Client: An arginine sits on a target helix beside a mostly nonpolar strand. The target is protein-L-isoaspartate O-methyltransferase from Gemmatimonadota, and the binder is a 90-residue minibinder.

Target: MDAGRVDPAYRRDRRRLIEGLQARGIEDLAILHAFDVIPRHMFVPDAVRHRSYDDVALPLGHGQTISRPGAHALHLELADLSGKENVLEIGTGSGYQTALLSQLAAHVYSVETVQQLADLAADRLRDLGIENVTTRAGDGSAGWPEHAPYDVILCGAAAPRVPQPLVEQLGPGGRLVIPVGDNSRQRLVRVFLLADGTLREETVDSARFVPLKGEEGW

Starting binder: SSGMGNVPLDPEVDMVVAGKLEEVRRILRERAKNMSIEQIKDALDYAKVFVANYEEMGGEEAEKKAEAYRKIRDIVEEILREREEEERRR

A model of the two together, with the target as the first chain:
Amino acid sequence: MDAGRVDPAYRRDRRRLIEGLQARGIEDLAILHAFDVIPRHMFVPDAVRHRSYDDVALPLGHGQTISRPGAHALHLELADLSGKENVLEIGTGSGYQTALLSQLAAHVYSVETVQQLADLAADRLRDLGIENVTTRAGDGSAGWPEHAPYDVILCGAAAPRVPQPLVEQLGPGGRLVIPVGDNSRQRLVRVFLLADGTLREETVDSARFVPLKGEEGW
Amino acid sequence: SSGMGNVPLDPEVDMVVAGKLEEVRRILRERAKNMSIEQIKDALDYAKVFVANYEEMGGEEAEKKAEAYRKIRDIVEEILREREEEERRR
Repeated sequence: MDAGRVDPAYRRDRRRLIEGLQARGIEDLAILHAFDVIPRHMFVPDAVRHRSYDDVALPLGHGQTISRPGAHALHLELADLSGKENVLEIGTGSGYQTALLSQLAAHVYSVETVQQLADLAADRLRDLGIENVTTRAGDGSAGWPEHAPYDVILCGAAAPRVPQPLVEQLGPGGRLVIPVGDNSRQRLVRVFLLADGTLREETVDSARFVPLKGEEGW
Repeated sequence: SSGMGNVPLDPEVDMVVAGKLEEVRRILRERAKNMSIEQIKDALDYAKVFVANYEEMGGEEAEKKAEAYRKIRDIVEEILREREEEERRR
């Protein structure tokens, strides 16, 4: 199914989203293409669908949210995907980032704690014909050892420190992207497994992805 | 029903920005009579998410929206607390 042709209004909305990402410095054409082909409006509850292409987070129910598009773009950029990676995603959520990753990686393994979200995400991914994804309901804090090692591990939920099991499941040259901290202060961290087996950690400057200064200002 | 299930609170936000907070309170309490506790939790989640969205945006217009959503969040939270107490007494 060509989701981009389901509704002309959503086609314009996706174009505006992509232009906004470009204006904020996302220049990777593969990333921009993923946002163009994956229909975000199909990953949100009906009640909030009218806000799908605003650069905002939206509630999914069960105390969960779908991140704003700009946050997804940052994570995809940090994943530094070439199309050959096995990716572990902790926190499937709506399945939206999972679908974006499927366009950019060889395979995506995704774990979601909330059973109802996991089931709905799996259905959405199947209905879109996305086949390079394997999903599981369960606790992802210990990773998914059965499919390790991973070239990239992405976490959607913050941890107080970088979880050692996730680090241990990285393959050579792999990277882990994870928010670290508590509810009052979090920083986005990227951890690299270097060729010599050592780890390099960097704190990512998230100011680059501040929300748009009023769309009316542009 | 009232159409407030997982329905967003955006029209009520505009009313709060326009200074009609007490009318919004009345509307939300009347709607809640026809909502389950889970539907009220969904409305609370929506308000909380949009507080965070507008706080992150920054600027004068976004701050007006954030303040309106905070007031709505507080009303919905109060409604939820009352309903949970009622359910506990049953």

Consultant: That is the target's Arg51, facing the binder's first and third helices. Every structure and outcome here is computed, and none is measured.

Client: The first trial is Asp10→Glu + Phe50→Leu + Tyr54→Met + Glu56→Leu. The binder's Asp10, Phe50 and Tyr54 all contact Arg51, while its Glu56 pairs with the target's Arg68. True or false: this costs binding.

Consultant: True, predicted binding falls sharply, with no reliable pose. Both salt bridges and an aromatic contact are disturbed together, so blame cannot be assigned.

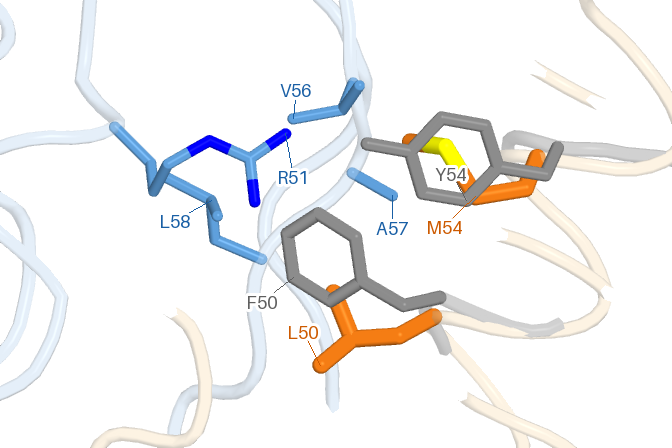
Phe50→Leu and Tyr54→Met near Arg51, Val56 and Leu58, with old side chains gray, new ones orange and target residues blue. Here and below, any dashes link polar atoms that lie close in one sampled model; a bond that most other predictions lack is treated as absent in the text.

Client: Classify Asp10→Asn + Asp45→Leu + Phe50→Ala + Tyr54→Thr: enhancing, neutral or detrimental? Asp45 only grazes the target's Pro59 and Gly63.

Consultant: Strongly detrimental in the prediction, with no settled complex. Removing a charge and two rings plausibly strips Arg51 of its partners.

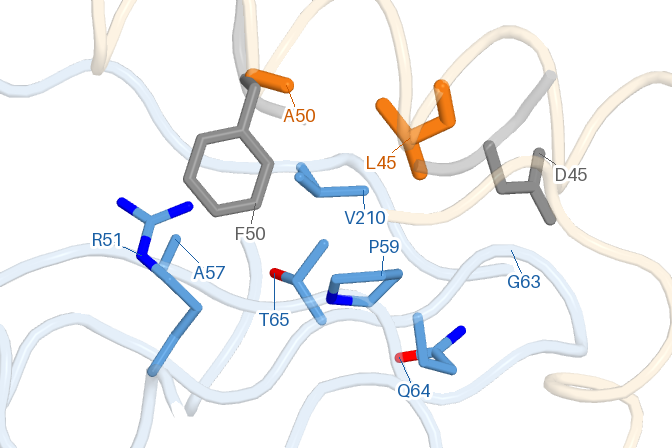
Phe50→Ala and Asp45→Leu near the target's Arg51, Pro59 and Gly63.

Client: Does Phe50→Ile alone retain, exceed or fall short of the incumbent's binding? The ring rests against the target's Arg51, Val56 and Leu58.

Consultant: It is predicted to fall far short, without a credible pose. Isoleucine is also hydrophobic, so shape probably matters: a flat ring can span nonpolar side chains and lie along an arginine, as a short branched chain cannot.

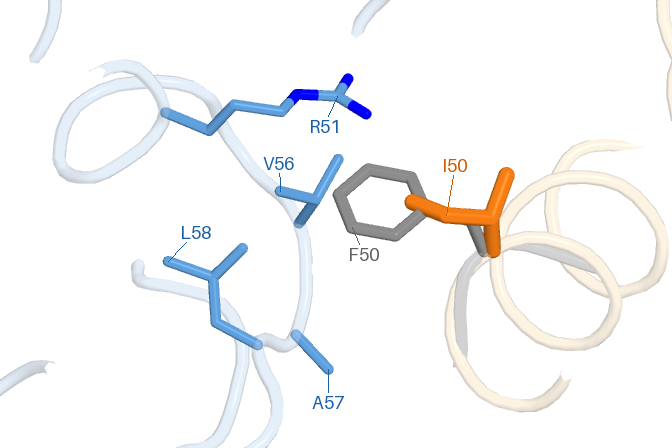
Phe50→Ile beside the target's Arg51, Val56 and Leu58.

Client: Tell me what Pro8→Asn + Phe50→Trp + Asn53→Ile + Met57→Arg does to affinity. Pro8 and Met57 are peripheral; Asn53 contacts the target's Val56 and hydrogen-bonds to its Ala57 backbone.

Consultant: It greatly lowers predicted affinity, and the docking becomes uncertain. Isoleucine's side chain cannot make that bond, and tryptophan may be too bulky, but neither is isolated.

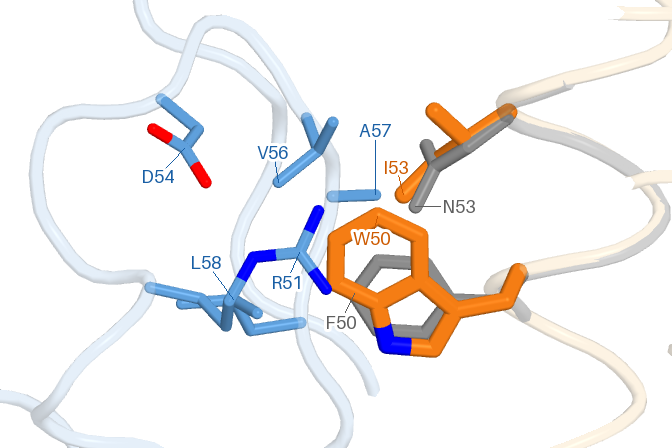
Phe50→Trp and Asn53→Ile, laid onto the earlier pose, near the target's Arg51, Val56 and Ala57.

Client: Would Val7→Ile + Tyr46→Trp + Val49→Tyr + Phe50→Asp outcompete the incumbent? Val7 has no steady contact, Tyr46 meets the target's Val48 and Pro59, and Val49 covers its Ala57, Leu58 and Pro59.

Consultant: No, it is expected to lose badly; no dependable pose emerges. Larger rings may crowd the strand, while aspartate brings charge to a largely nonpolar patch.

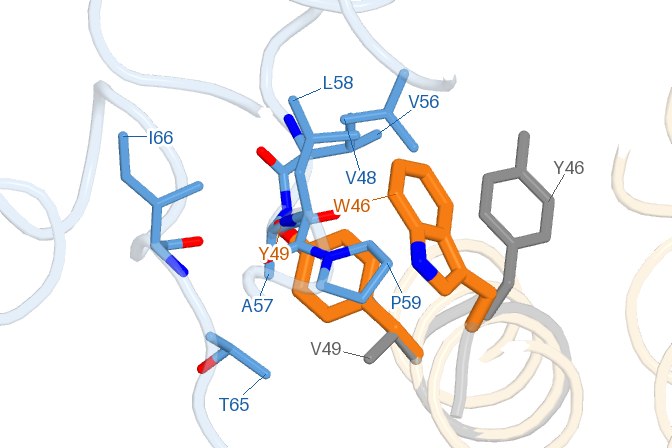
Tyr46→Trp and Val49→Tyr, laid onto the earlier pose, near the target's Val48, Leu58 and Pro59.

Client: Glu56 forms a salt bridge with the target's Arg68 and leans on Pro211. True or false: Glu56→Trp costs binding.

Consultant: True, predicted binding drops. Tryptophan lies against Arg68, but the salt bridge and proline contact go. Packing apparently does not replace the charge pairing.

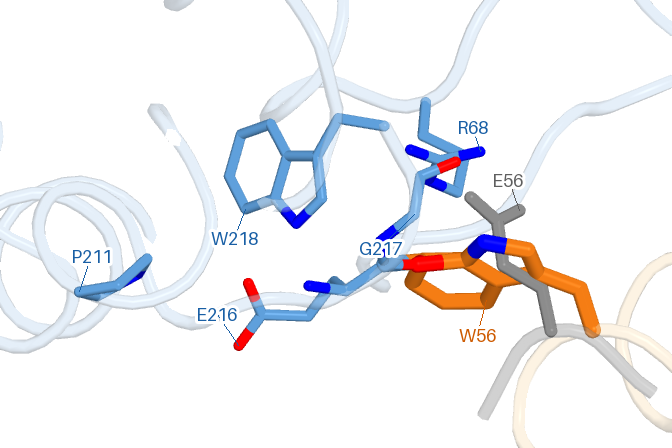
Glu56→Trp near the target's Arg68 and Pro211.

Client: How would you classify Asp42→Asn + Asp45→Gln + Val49→Ile + Asn53→Gly? The aspartates skim the target's Pro59–Gly63 stretch; Val49 and Asn53 sit on Ala57.

Consultant: Predicted to be severely detrimental, with no trustworthy placement. Glycine loses the side-chain hydrogen bond and may loosen the helix, though the other substitutions could contribute.

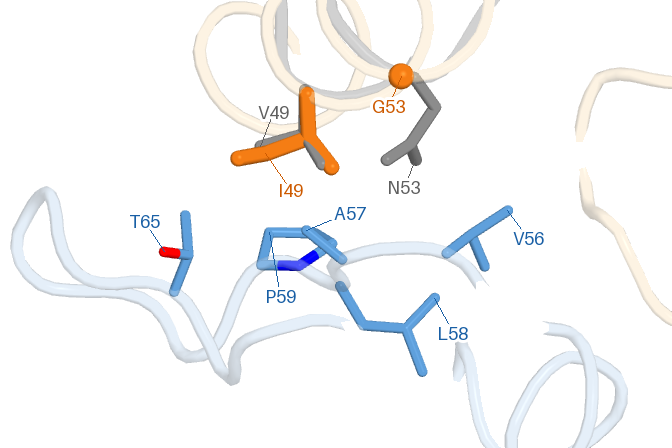
Val49→Ile and Asn53→Gly, laid onto the earlier pose, near the target's Val56, Ala57 and Leu58.

Client: Met57 just brushes the target's Pro211. Does Met57→Lys retain, exceed or fall short of the incumbent's binding?

Consultant: It roughly retains predicted binding. Lysine reaches the target's Trp218 without evident benefit, suggesting a tolerant edge position. The incumbent stays.

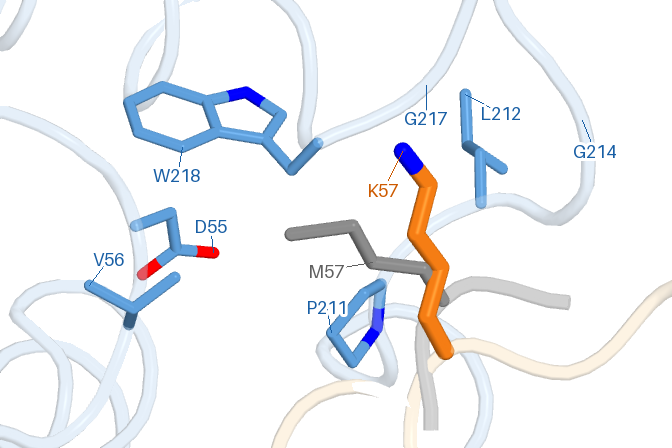
Met57→Lys near the target's Pro211 and Trp218.

Client: What does Asp10→Lys + Val49→Asp + Phe50→Tyr + Glu56→Arg do to affinity? The original acids pair with the target's arginines, and the other two cover Leu58.

Consultant: Computed affinity falls steeply, and no pose is convincing. Positive charges probably repel the arginines, and aspartate is costly to bury. Tyrosine cannot be judged separately.

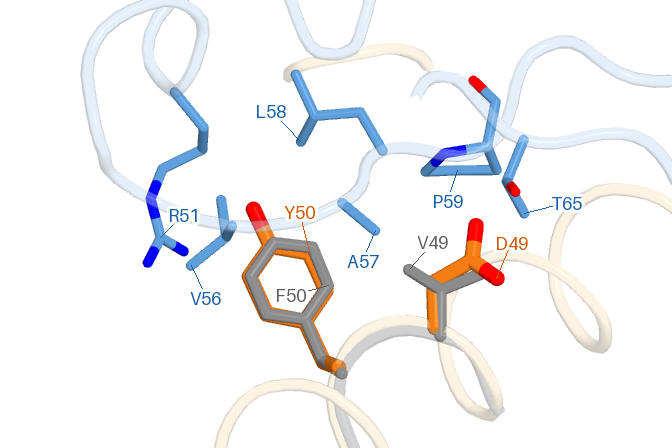
Phe50→Tyr and Val49→Asp, laid onto the earlier pose, near the target's Arg51, Leu58 and Pro59.

Client: Would Asn6→Phe + Val49→Gln + Tyr54→Trp + Met57→Lys outcompete the incumbent? Asn6 grazes the target's Ala47, Val49 covers the strand, Tyr54 hydrogen-bonds to Arg51, and Met57 brushes Pro211.

Consultant: No, it is predicted to lose heavily, lacking a reliable pose. Lys57 is tolerated alone, so suspicion falls on the others, perhaps polar glutamine on the nonpolar strand or the missing tyrosine hydroxyl.

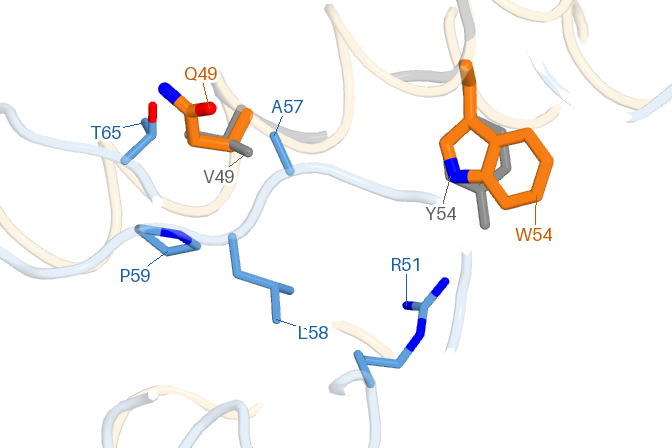
Val49→Gln and Tyr54→Trp, laid onto the earlier pose, near the target's Arg51, Leu58 and Pro59.

Client: Asp42 lightly contacts the target's Gly61. True or false: Asp42→Asn alone costs binding.

Consultant: False; predicted binding is about the same. Asparagine makes no steady contact, so the charge seems dispensable. The incumbent remains.

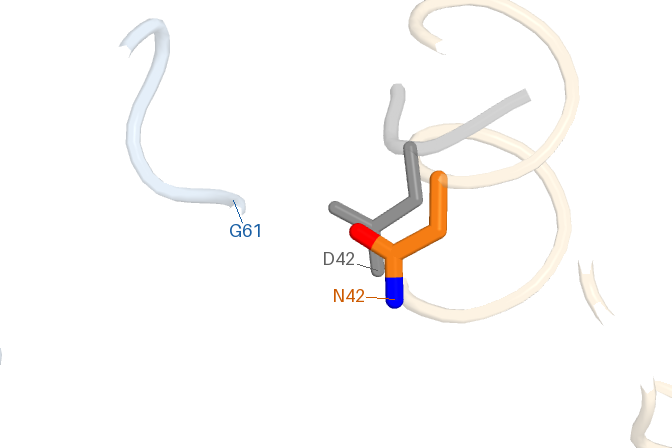
Asp42→Asn near the target's Gly61.

Client: At that same position by Gly61, is Asp42→Leu enhancing, neutral or detrimental?

Consultant: Enhancing, by prediction. Leucine settles against the target's Pro59, and the binder's Val7 now packs against Ala47. Since merely removing the charge changes little, added nonpolar contact is the likely cause. Leu42 is carried forward.

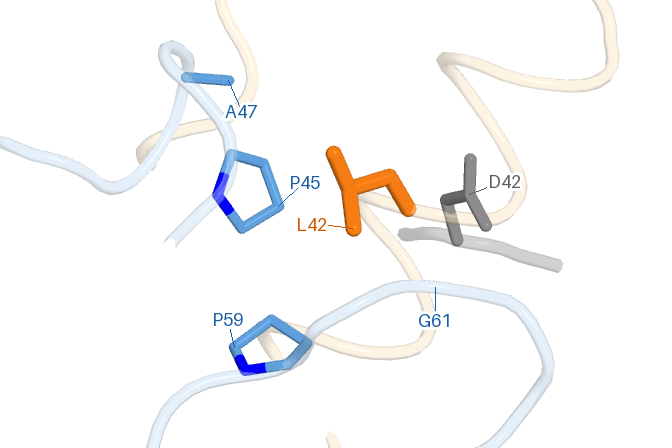
Asp42→Leu near the target's Pro45, Pro59 and Gly61.

Client: Does Met4→Glu + Leu9→Ser + Gln39→Glu + Met57→Ala retain, exceed or fall short of the new incumbent's binding? Only Met57 touches the target, faintly, at Val210.

Consultant: It exceeds it in the prediction, and all four are kept. Glu4 lies against the target's His50; the others make no steady contact. Meanwhile the binder's Val7 stops packing against Ala47, and its Pro8 and Asp10 lose their packing and hydrogen bond with His50. These contacts do not clearly explain the gain, and no single substitution earns credit.

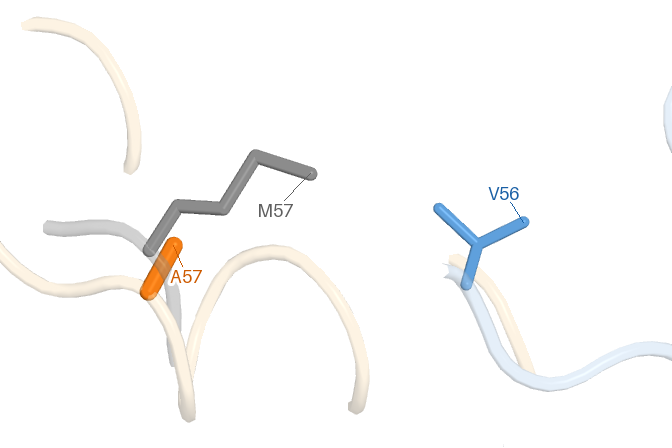
Met57→Ala near the target's Val56.

Client: Tell me what Glu4→Val + Val7→Phe + Leu42→Phe + Glu56→Met does to affinity. On the target, Glu4 meets His50, Val7 grazes Ala47, Val48 and His50, Leu42 covers Pro45 and Pro59, and Glu56 pairs with Arg68.

Consultant: It lowers predicted affinity. Phe42 spreads onto the target's Ala47, Val48 and Gly61 too, and Met56 rests on Arg68 and Pro211. But Val4 only skims Ala47, Phe7 has no steady contact, and both salt bridges vanish, including Asp10's with Arg51. Those losses plausibly outweigh the extra packing.

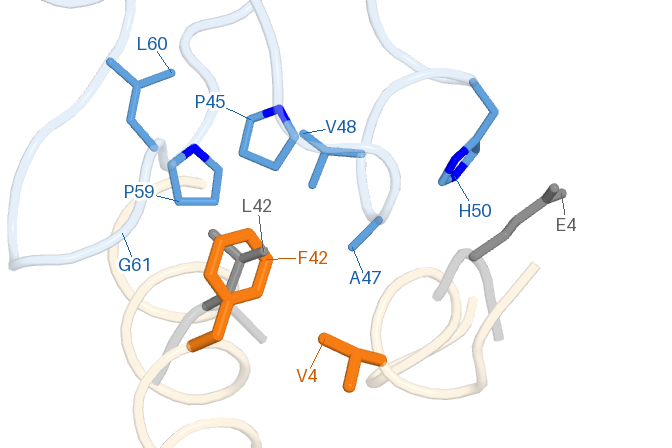
Leu42→Phe and Glu4→Val near the target's Pro45, Ala47, His50 and Pro59.

Client: Would Asp45→Val outcompete the incumbent? Asp45 lightly touches the target's Pro59, Gly61, His62 and Gly63.

Consultant: No, it is expected to lose by a wide margin. Valine packs against Pro59, but the binder's Val49 loses Leu58 and Pro59. The branched side chain may shift the helix, trading central contacts for a peripheral one.

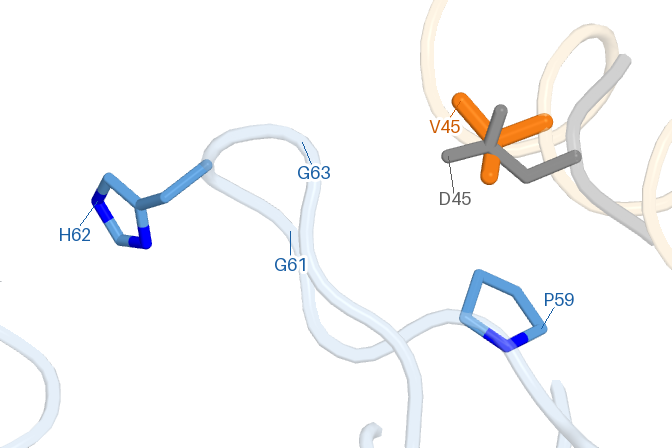
Asp45→Val near the target's Pro59, Gly61, His62 and Gly63.

Client: Which design is best overall?

Consultant: The one carrying Met4→Glu + Leu9→Ser + Gln39→Glu + Asp42→Leu + Met57→Ala. Its predicted binding is far better than the start's, with a confidently modelled interface.

Final binder: SSGEGNVPSDPEVDMVVAGKLEEVRRILRERAKNMSIEEIKLALDYAKVFVANYEEAGGEEAEKKAEAYRKIRDIVEEILREREEEERRR

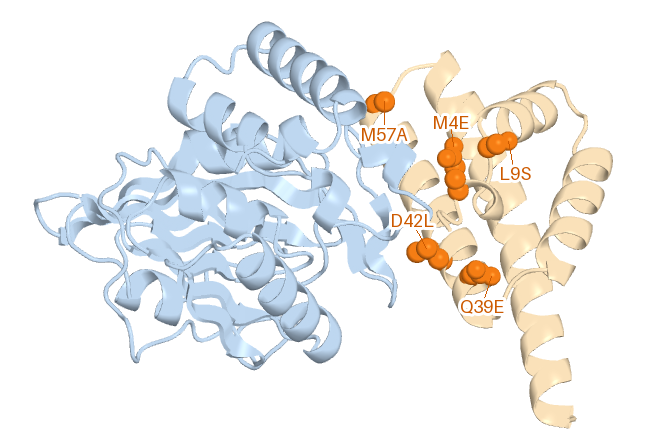
The whole final complex, target pale blue and binder pale orange, with side chains that differ from the start as orange spheres.

Client: What does this target want from a binder?

Consultant: The predictions favor a nonpolar helix face along the target's Val56–Pro59 stretch, flanked by acids. Keep the binder's Phe50 ring against Arg51, Val56 and Leu58, and an acid at position 56 for Arg68. Leucine at 42 covers the target's Pro45 and Pro59.

The best model also uses Asp10 and Tyr46 to hold Arg51, compact Val49 on the strand, and Asn53's amide for the Ala57 backbone, although these are only ever changed in groups. Its Glu4 meets the target's His50, and its Ser2 makes a backbone hydrogen bond with Ala47. Binder position 57 looks tolerant.

The predictions argue against isoleucine at binder position 50, valine at 45, and trading salt bridges for bulk. Positive charges facing the arginines and polar replacements for Val49 also look risky, on evidence from combined substitutions only.